# Shaping a minibinder around SepF

A phenylalanine on a short helix, with isoleucines and a leucine nearby, is the landmark of this site on SepF, a cell division protein from unclassified Candidatus Altiarchaeales. The 91-residue minibinder discussed here covers that patch and pairs with a target strand on either side. All structures and outcomes come from a structural model, so treat them as plausible predictions that no experiment has checked.

Target sequence: MGVLDIFSGGKPGREEEIDINEFLEGISHVDEDTAKAWVEVMKLERAEDVDSITSKLEANNIVVIDISPMLKNKEGIKKSVMELKKVCLEIDGDIGRVSSHQIIAVPEGMRVRKS

Starting binder: SSSSIDNIKSIRARYEEDLDGNEIPTFTIKFKNGKKLELTFVYEPDKKGKNKKKKKLKLKDLIFDFSDDGDGTDILILALRFFFAFPKRRN

Here is the predicted structure of the unmutated complex.
Amino acid sequence: MGVLDIFSGGKPGREEEIDINEFLEGISHVDEDTAKAWVEVMKLERAEDVDSITSKLEANNIVVIDISPMLKNKEGIKKSVMELKKVCLEIDGDIGRVSSHQIIAVPEGMRVRKS
Amino acid sequence: SSSSIDNIKSIRARYEEDLDGNEIPTFTIKFKNGKKLELTFVYEPDKKGKNKKKKKLKLKDLIFDFSDDGDGTDILILALRFFFAFPKRRN
């Protein structure tokens, strides 16, 4: 197995602690072109931003959405989040709250759970 | 708040076998601020069908305990970017 042998030590069904420095060495060669399925960070500043976020989700990106620009517009946030929930349901993705002003939307086949 | 990588306390891996015998990792990342992120994966068939039974490892679940603390978001994004790229880097 290749680049990230540090993940297991070769014993299926076991739990193992991964050396952080070895992990960093194993992934230090990831460049932007080979990791195209990205985690995008976007702001929700106006209602039309939902369309841009939707496009990223349809391209299999995870989108972390900063809603802080609209915090004083509770109706706008509620409407936009409702639209995003509808989009996520339609694509078989998911959406969840990360913090007081950030939410995460995930594309098809992924789920977000809060522990 | 130097490097987000400096905020990682530990990374643990747990491996399970799916129905087809593929080894599937689950990673648990603990952060120095006490937050935790768990990433689970599945093998997914190549829908193109060109490679007969070729399967791809795909991120499935993101499980986290972030709440009202905004500082945890930077760590989440960095960890996701590292692990989201994981299947592509190994190939």

The binder's first strand runs along target Arg14 to Ile18, and its fourth along target Arg111 to Ser115. Its helix reaches from the landmark, target Phe23, to the sheet around target Val98. Each variant is built on, and compared with, the current lead, initially the starting binder. Edits always refer to binder residues.

## The sheet face and the C-terminal strand

Phe66→Leu/Leu80→Ile changes a loop residue resting on target Val98 and a helix residue grazing target Val39 and Ile104. The variant underperforms in silico, and the model cannot place it reliably. Losing the ring or putting a β-branched residue in the helix could each be responsible.

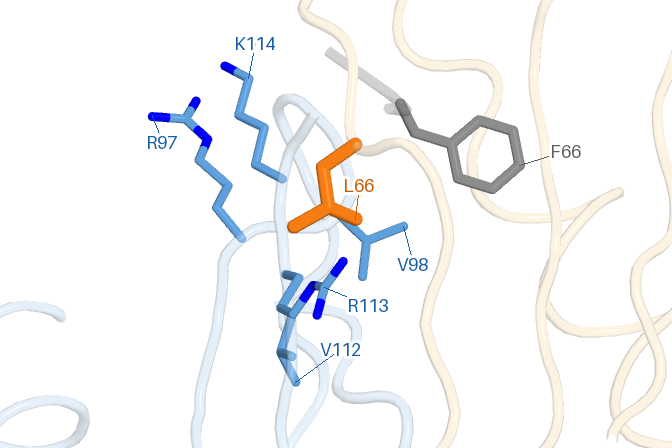
Phe66→Leu near target Val98 and Val112, with the old side chain gray, the new one orange and target residues blue. These views use one predicted model apiece and draw its polar contacts as dashes; some don't hold up in repeat predictions, and the text doesn't count them.

Leu62→Ile sits in the fourth strand, where the backbone hydrogen-bonds to target Arg111 and Arg113. It outperforms the starting binder by a wide margin in silico and becomes the current lead. Those bonds persist as the pose shifts, and binder Phe64 trades target Ile104 for Lys114. Isoleucine favors strand geometry, so it may steady the pairing.

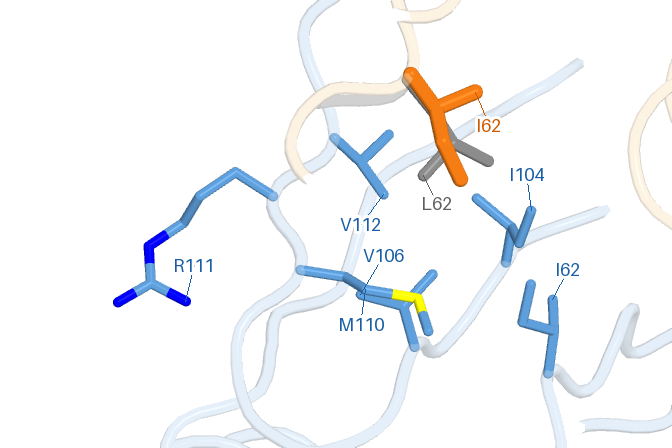
Leu62→Ile among target Ile104, Val106, Met110 and Val112.

## The N-terminal arm and the helical patch

Glu23→Gln alters a second-strand residue that forms a salt bridge with target Arg14. In silico, it underperforms badly. The glutamine lies against target Pro12 instead, and the pose moves. Since the two side chains are similar in size, the missing charge is the likely cause.

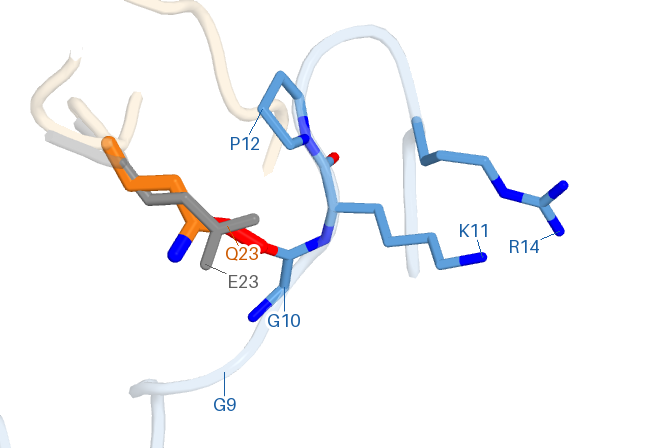
Glu23→Gln beside target Pro12 and Arg14.

Ile8→Asn replaces a loop residue that leans on target Ile20. This variant underperforms heavily in silico. Asparagine finds no lasting contact, probably because a small polar amide is a poor partner for a hydrocarbon surface.

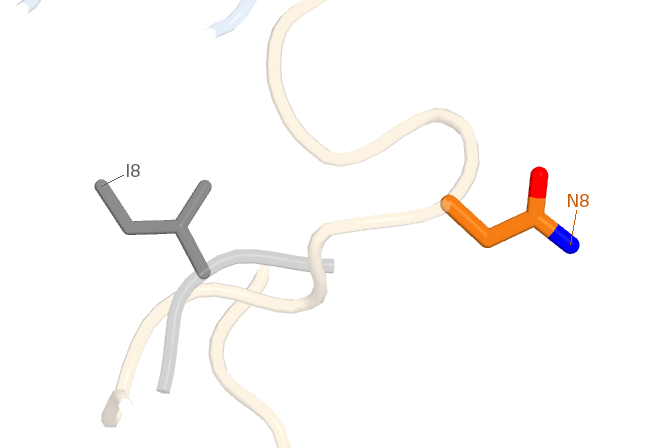
Ile8→Asn, with the old binder overlaid on the new pose and no target residue near enough to draw.

In the binder's helix, Leu78→Ile changes a residue touching target Phe23 and Ile27. The result is severe underperformance in silico. Isoleucine reaches only Ile27, and binder Ile11 loses target Ile20. The branching that suits a strand may be awkward in a helix, disturbing the fit over the patch.

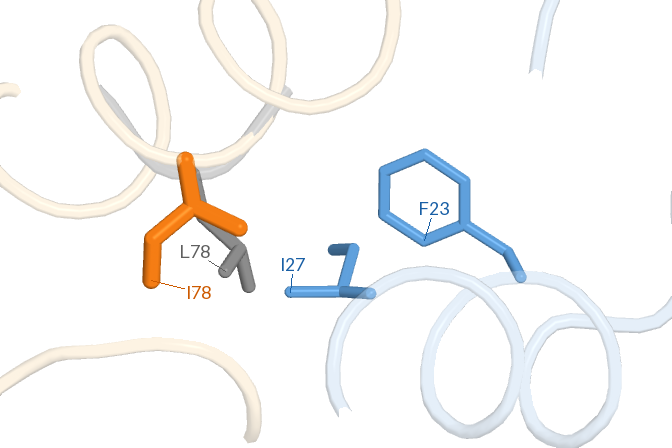
Leu78→Ile next to target Phe23 and Ile27.

One turn along, Phe82→Tyr adds a hydroxyl to a ring lying on target Phe23, Gly26 and Ile27. It outperforms the current lead in silico and takes its place. The ring now covers target Gly26, Ile27 and Val30, while binder Leu59 and Ile62 meet target Met110 in a shifted pose. Glycine plausibly leaves room for a ring, and with no new hydrogen bond evident, the benefit may come from seating.

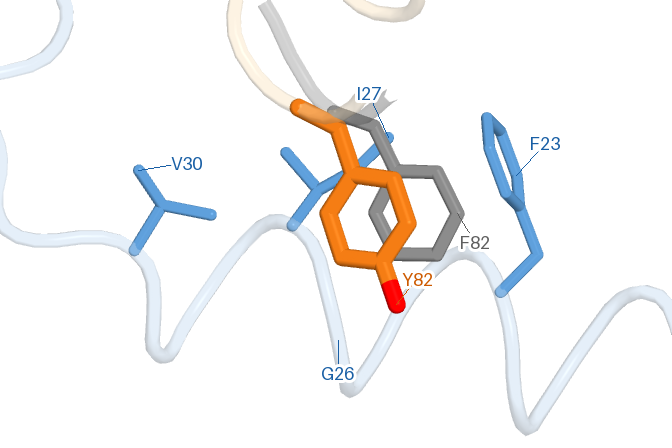
Phe82→Tyr against target Phe23, Gly26, Ile27 and Val30.

Ser2→Asn changes a loop residue with no regular target contact. In silico it roughly matches the current lead, which stays. Asparagine also remains unengaged, as might be expected of a polar swap away from the interface.

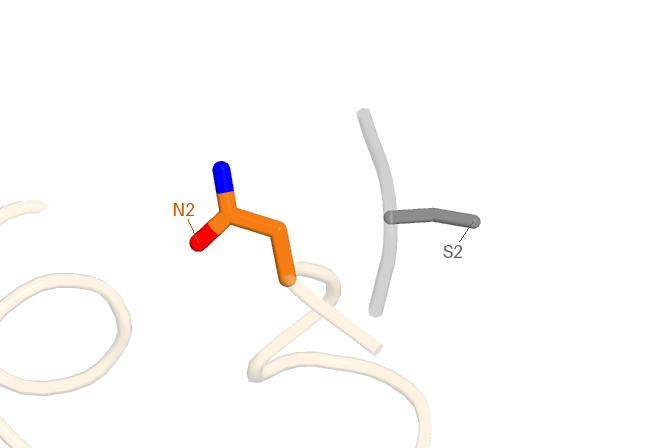
Ser2→Asn, with the old binder overlaid on the new pose and no target residue within drawing range.

## Along the paired strands

Arg14→Leu/Lys36→Met/Asp61→Glu/Phe64→Leu spans both sides of the site. Binder Arg14 touches target Glu15, while binder Lys36 and Asp61 brush target Ser115 and Arg111, respectively. Binder Phe64 contacts target Arg97, Val98, Ile104 and Val112.

Together the edits outperform the current lead in silico, and all are carried forward. The pose shifts: binder Leu14 touches target Gly13 and Glu15, and binder Glu61 forms a salt bridge with target Arg113. Binder Met36 is unengaged, and Leu64 keeps its backbone bonds but packs only against target Val98. This variant alone cannot say which edit helps.

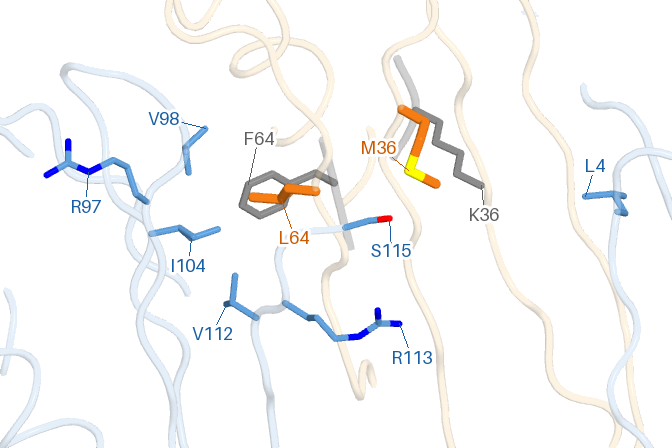
Phe64→Leu and Lys36→Met, with target Val98, Ile104, Val112 and Ser115.

Phe27→Leu/Lys48→Arg/Asp65→Glu/Tyr82→Arg changes a ring on target Ile18, a free loop residue, an aspartate skimming target Ser115 and the ring on the helical patch. It underperforms drastically in silico, with no trustworthy pose. Putting a charge on the nonpolar patch is a reasonable suspect, though the edits cannot be separated.

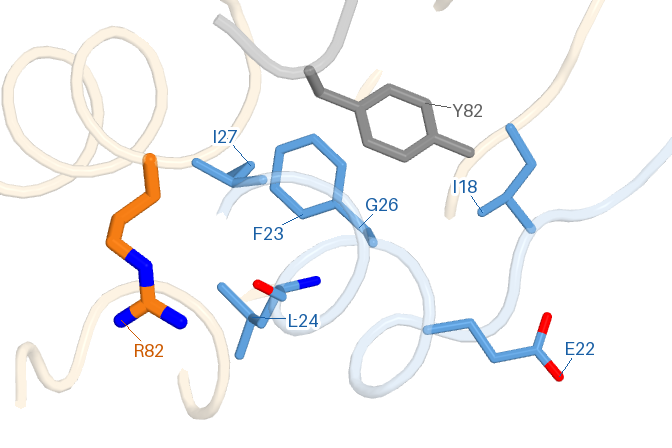
Tyr82→Arg near target Phe23, Gly26 and Ile27, with the variant overlaid on the earlier pose.

Ser10→Lys lengthens a first-strand residue that just reaches target Glu17. Large underperformance follows in silico. Lysine lies against Glu17 without forming a salt bridge. Meanwhile, binder Glu23 loses target Arg14, and binder Asp68 loses its hydrogen bonds to target Ser100, so the longer side chain may unsettle the wider interface.

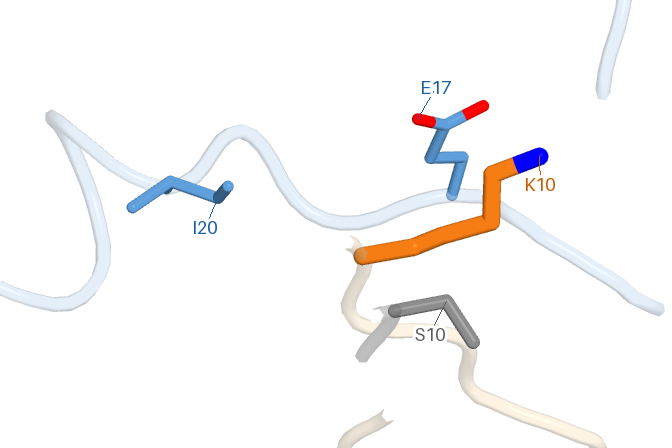
Ser10→Lys with target Glu17 and Ile20.

Asp65→Ser removes a fourth-strand charge in light contact with target Ser115. In silico, this underperforms by a lot. Serine makes the same faint contact, but the links to target Arg14 and Ser100 vanish again. The local contacts do not explain why.

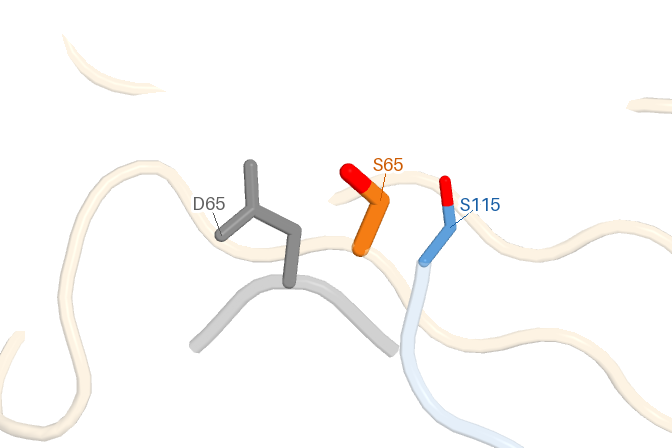
Asp65→Ser beside target Ser115.

Ser10→Lys/Leu64→Phe combines the edit near target Glu17 with a return to phenylalanine where leucine touches target Val98. The pair underperforms the current lead in silico. The ring adds contacts with target Val112, Arg113 and Lys114, yet the Arg14 and Ser100 links are missing. Lys10 alone costs more, so the ring is probably not the problem and may partly compensate.

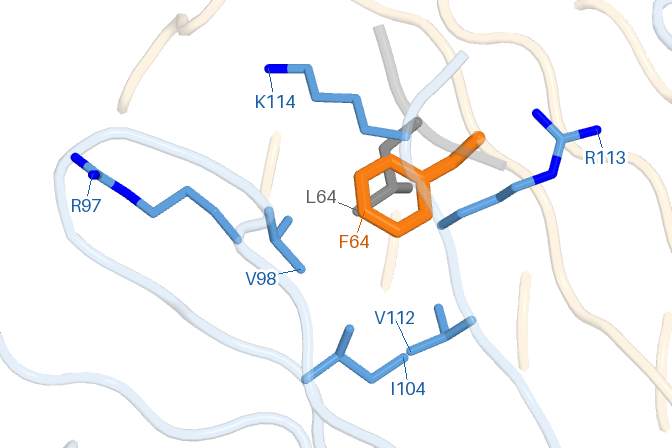
Leu64→Phe among target Val98, Val112, Arg113 and Lys114.

Leu14→Arg restores the starting residue where leucine touches target Gly13 and Glu15. The reversion underperforms sharply in silico. Arginine keeps only Glu15, the pose shifts, and binder Tyr15 loses its backbone pairing with target Arg14. This suggests that leucine contributed to the earlier combined gain, perhaps by holding the strands in register.

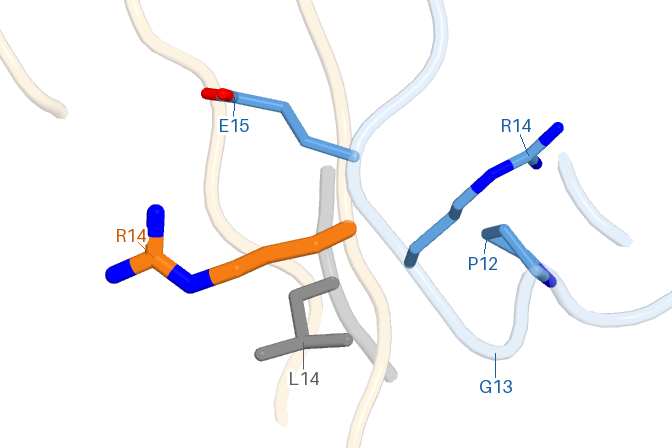
Leu14→Arg alongside target Gly13, Arg14 and Glu15.

Ile11→Leu changes a residue that pairs with the backbone of target Ile18 and nestles against Ile18, Ile20 and Phe23. It underperforms in silico. Leucine keeps all those contacts, although binder Asp68 lets go of target Ser100. Leucine's weaker preference for strands may be the reason.

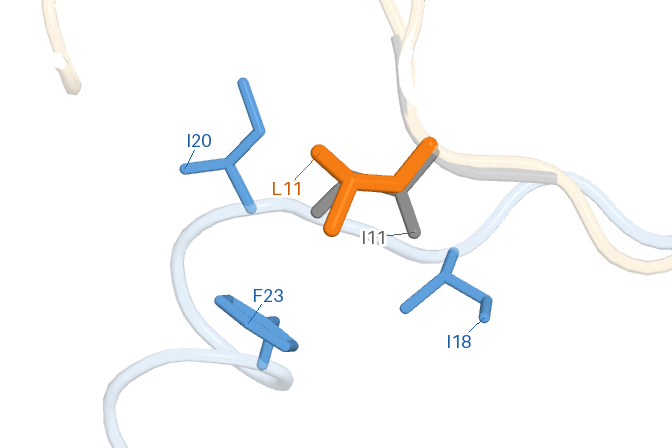
Ile11→Leu against target Ile18, Ile20 and Phe23.

## Around the rim and into the helix

Ile8→Val/Leu59→Ala/Asp68→Asn/Ala79→Pro alters residues contacting target Ile20, Met110, Ser100 and Phe23, respectively. The combination underperforms severely in silico and yields no dependable pose. Proline could break the helix, and the smaller side chains could leave gaps, but no single cause is isolated.

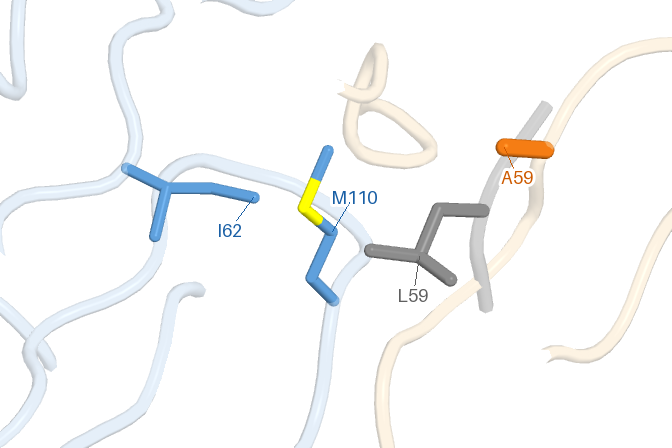
Leu59→Ala near target Ile62 and Met110, with the variant overlaid on the earlier pose.

Ser10→Arg/Ile62→Phe/Ile63→Val/Arg89→Phe changes the serine near target Glu17, the isoleucines along target Arg111 and Arg113, and an arginine salt-bridged to target Glu22. In silico, the variant underperforms greatly. Binder Phe62 gains target Ile104, Val106 and Val112, but Phe89 forms no stable contact and binder Phe66 leaves target Val98. The new packing evidently cannot offset the other changes.

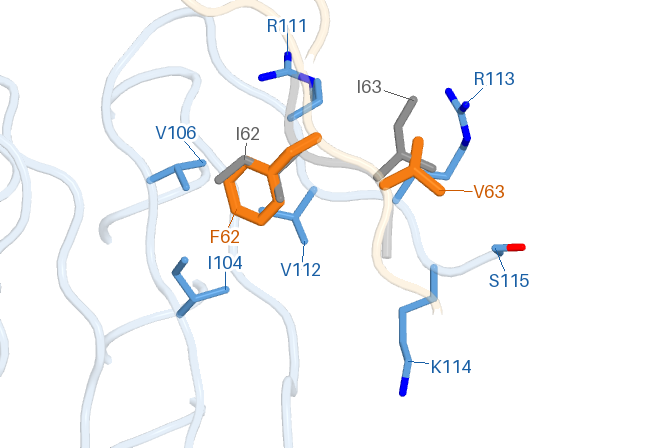
Ile62→Phe and Ile63→Val with target Ile104, Val106, Val112 and Arg113.

Tyr15→Phe removes the hydroxyl from a first-strand residue that touches target Arg14 and hydrogen-bonds to target Glu16. It underperforms by a wide margin in silico. Backbone pairing survives, but the Glu16 hydrogen bond and the packing on Arg14 go, as does binder Glu23's salt bridge. The hydroxyl likely helps organize this charged corner.

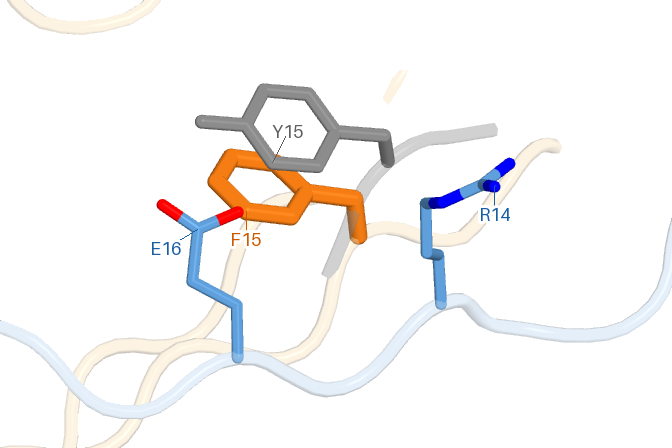
Tyr15→Phe by target Arg14 and Glu16.

Glu61→Met/Phe84→Ile replaces the glutamate bridging to target Arg113 and a helix ring touching target Val30, Thr34, Ala35 and Ala37. The pair outperforms the current lead in silico and is kept. Methionine lies along target Arg111 and Arg113, while isoleucine only grazes target Val39 and Ile62. Binder Lys47 gains a salt bridge to target Glu108, and binder Lys60 bonds to the backbone of target Gly109. This edge may sit better, though neither edit can be credited alone.

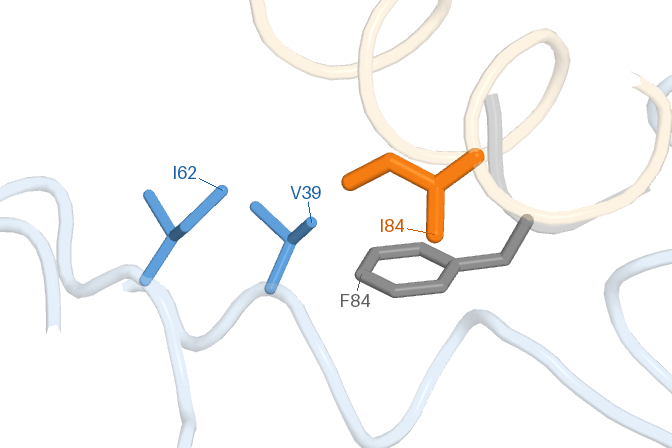
Phe84→Ile near target Val39 and Ile62, with the old binder overlaid on the new pose.

## What this target wants

That last variant is the best overall, far outperforming the starting binder in silico with a confidently modelled interface. Relative to the start, it carries Arg14→Leu/Lys36→Met/Asp61→Met/Leu62→Ile/Phe64→Leu/Phe82→Tyr/Phe84→Ile.

Final binder: SSSSIDNIKSIRALYEEDLDGNEIPTFTIKFKNGKMLELTFVYEPDKKGKNKKKKKLKLKMIILDFSDDGDGTDILILALRYFIAFPKRRN

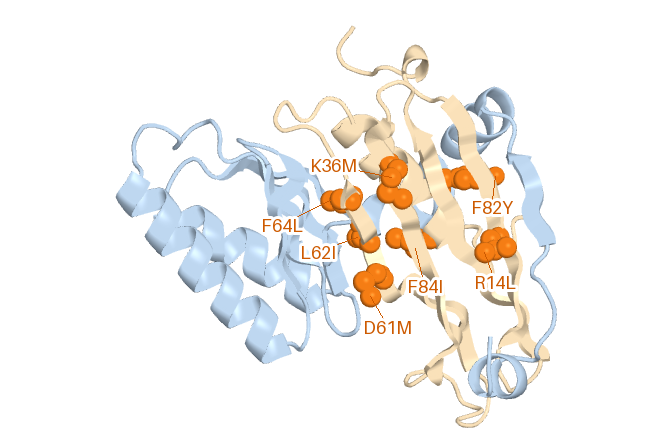
The final complex, with the target pale blue, the binder pale orange and side chains that differ from the start as orange spheres.

The predictions favor backbone pairing with both target strands, supported by isoleucine at binder positions 11 and 62 and leucine at 14. Over target Ile20, Phe23 and Ile27, they favor the binder's nonpolar Ile8 and Leu78, plus the Tyr82 ring. Near target Arg14 and Glu16, they prefer the charge of binder Glu23 and the hydroxyl of Tyr15. Binder Asp65 also seems worth keeping, as do Asp68's bonds to target Ser100, whose loss accompanies several setbacks.

The model disfavors a polar residue at binder position 8, a long basic one at 10 and β-branching at 78. Even swaps between leucine and isoleucine need checking against the local backbone, and extra contacts alone do not guarantee better predicted binding.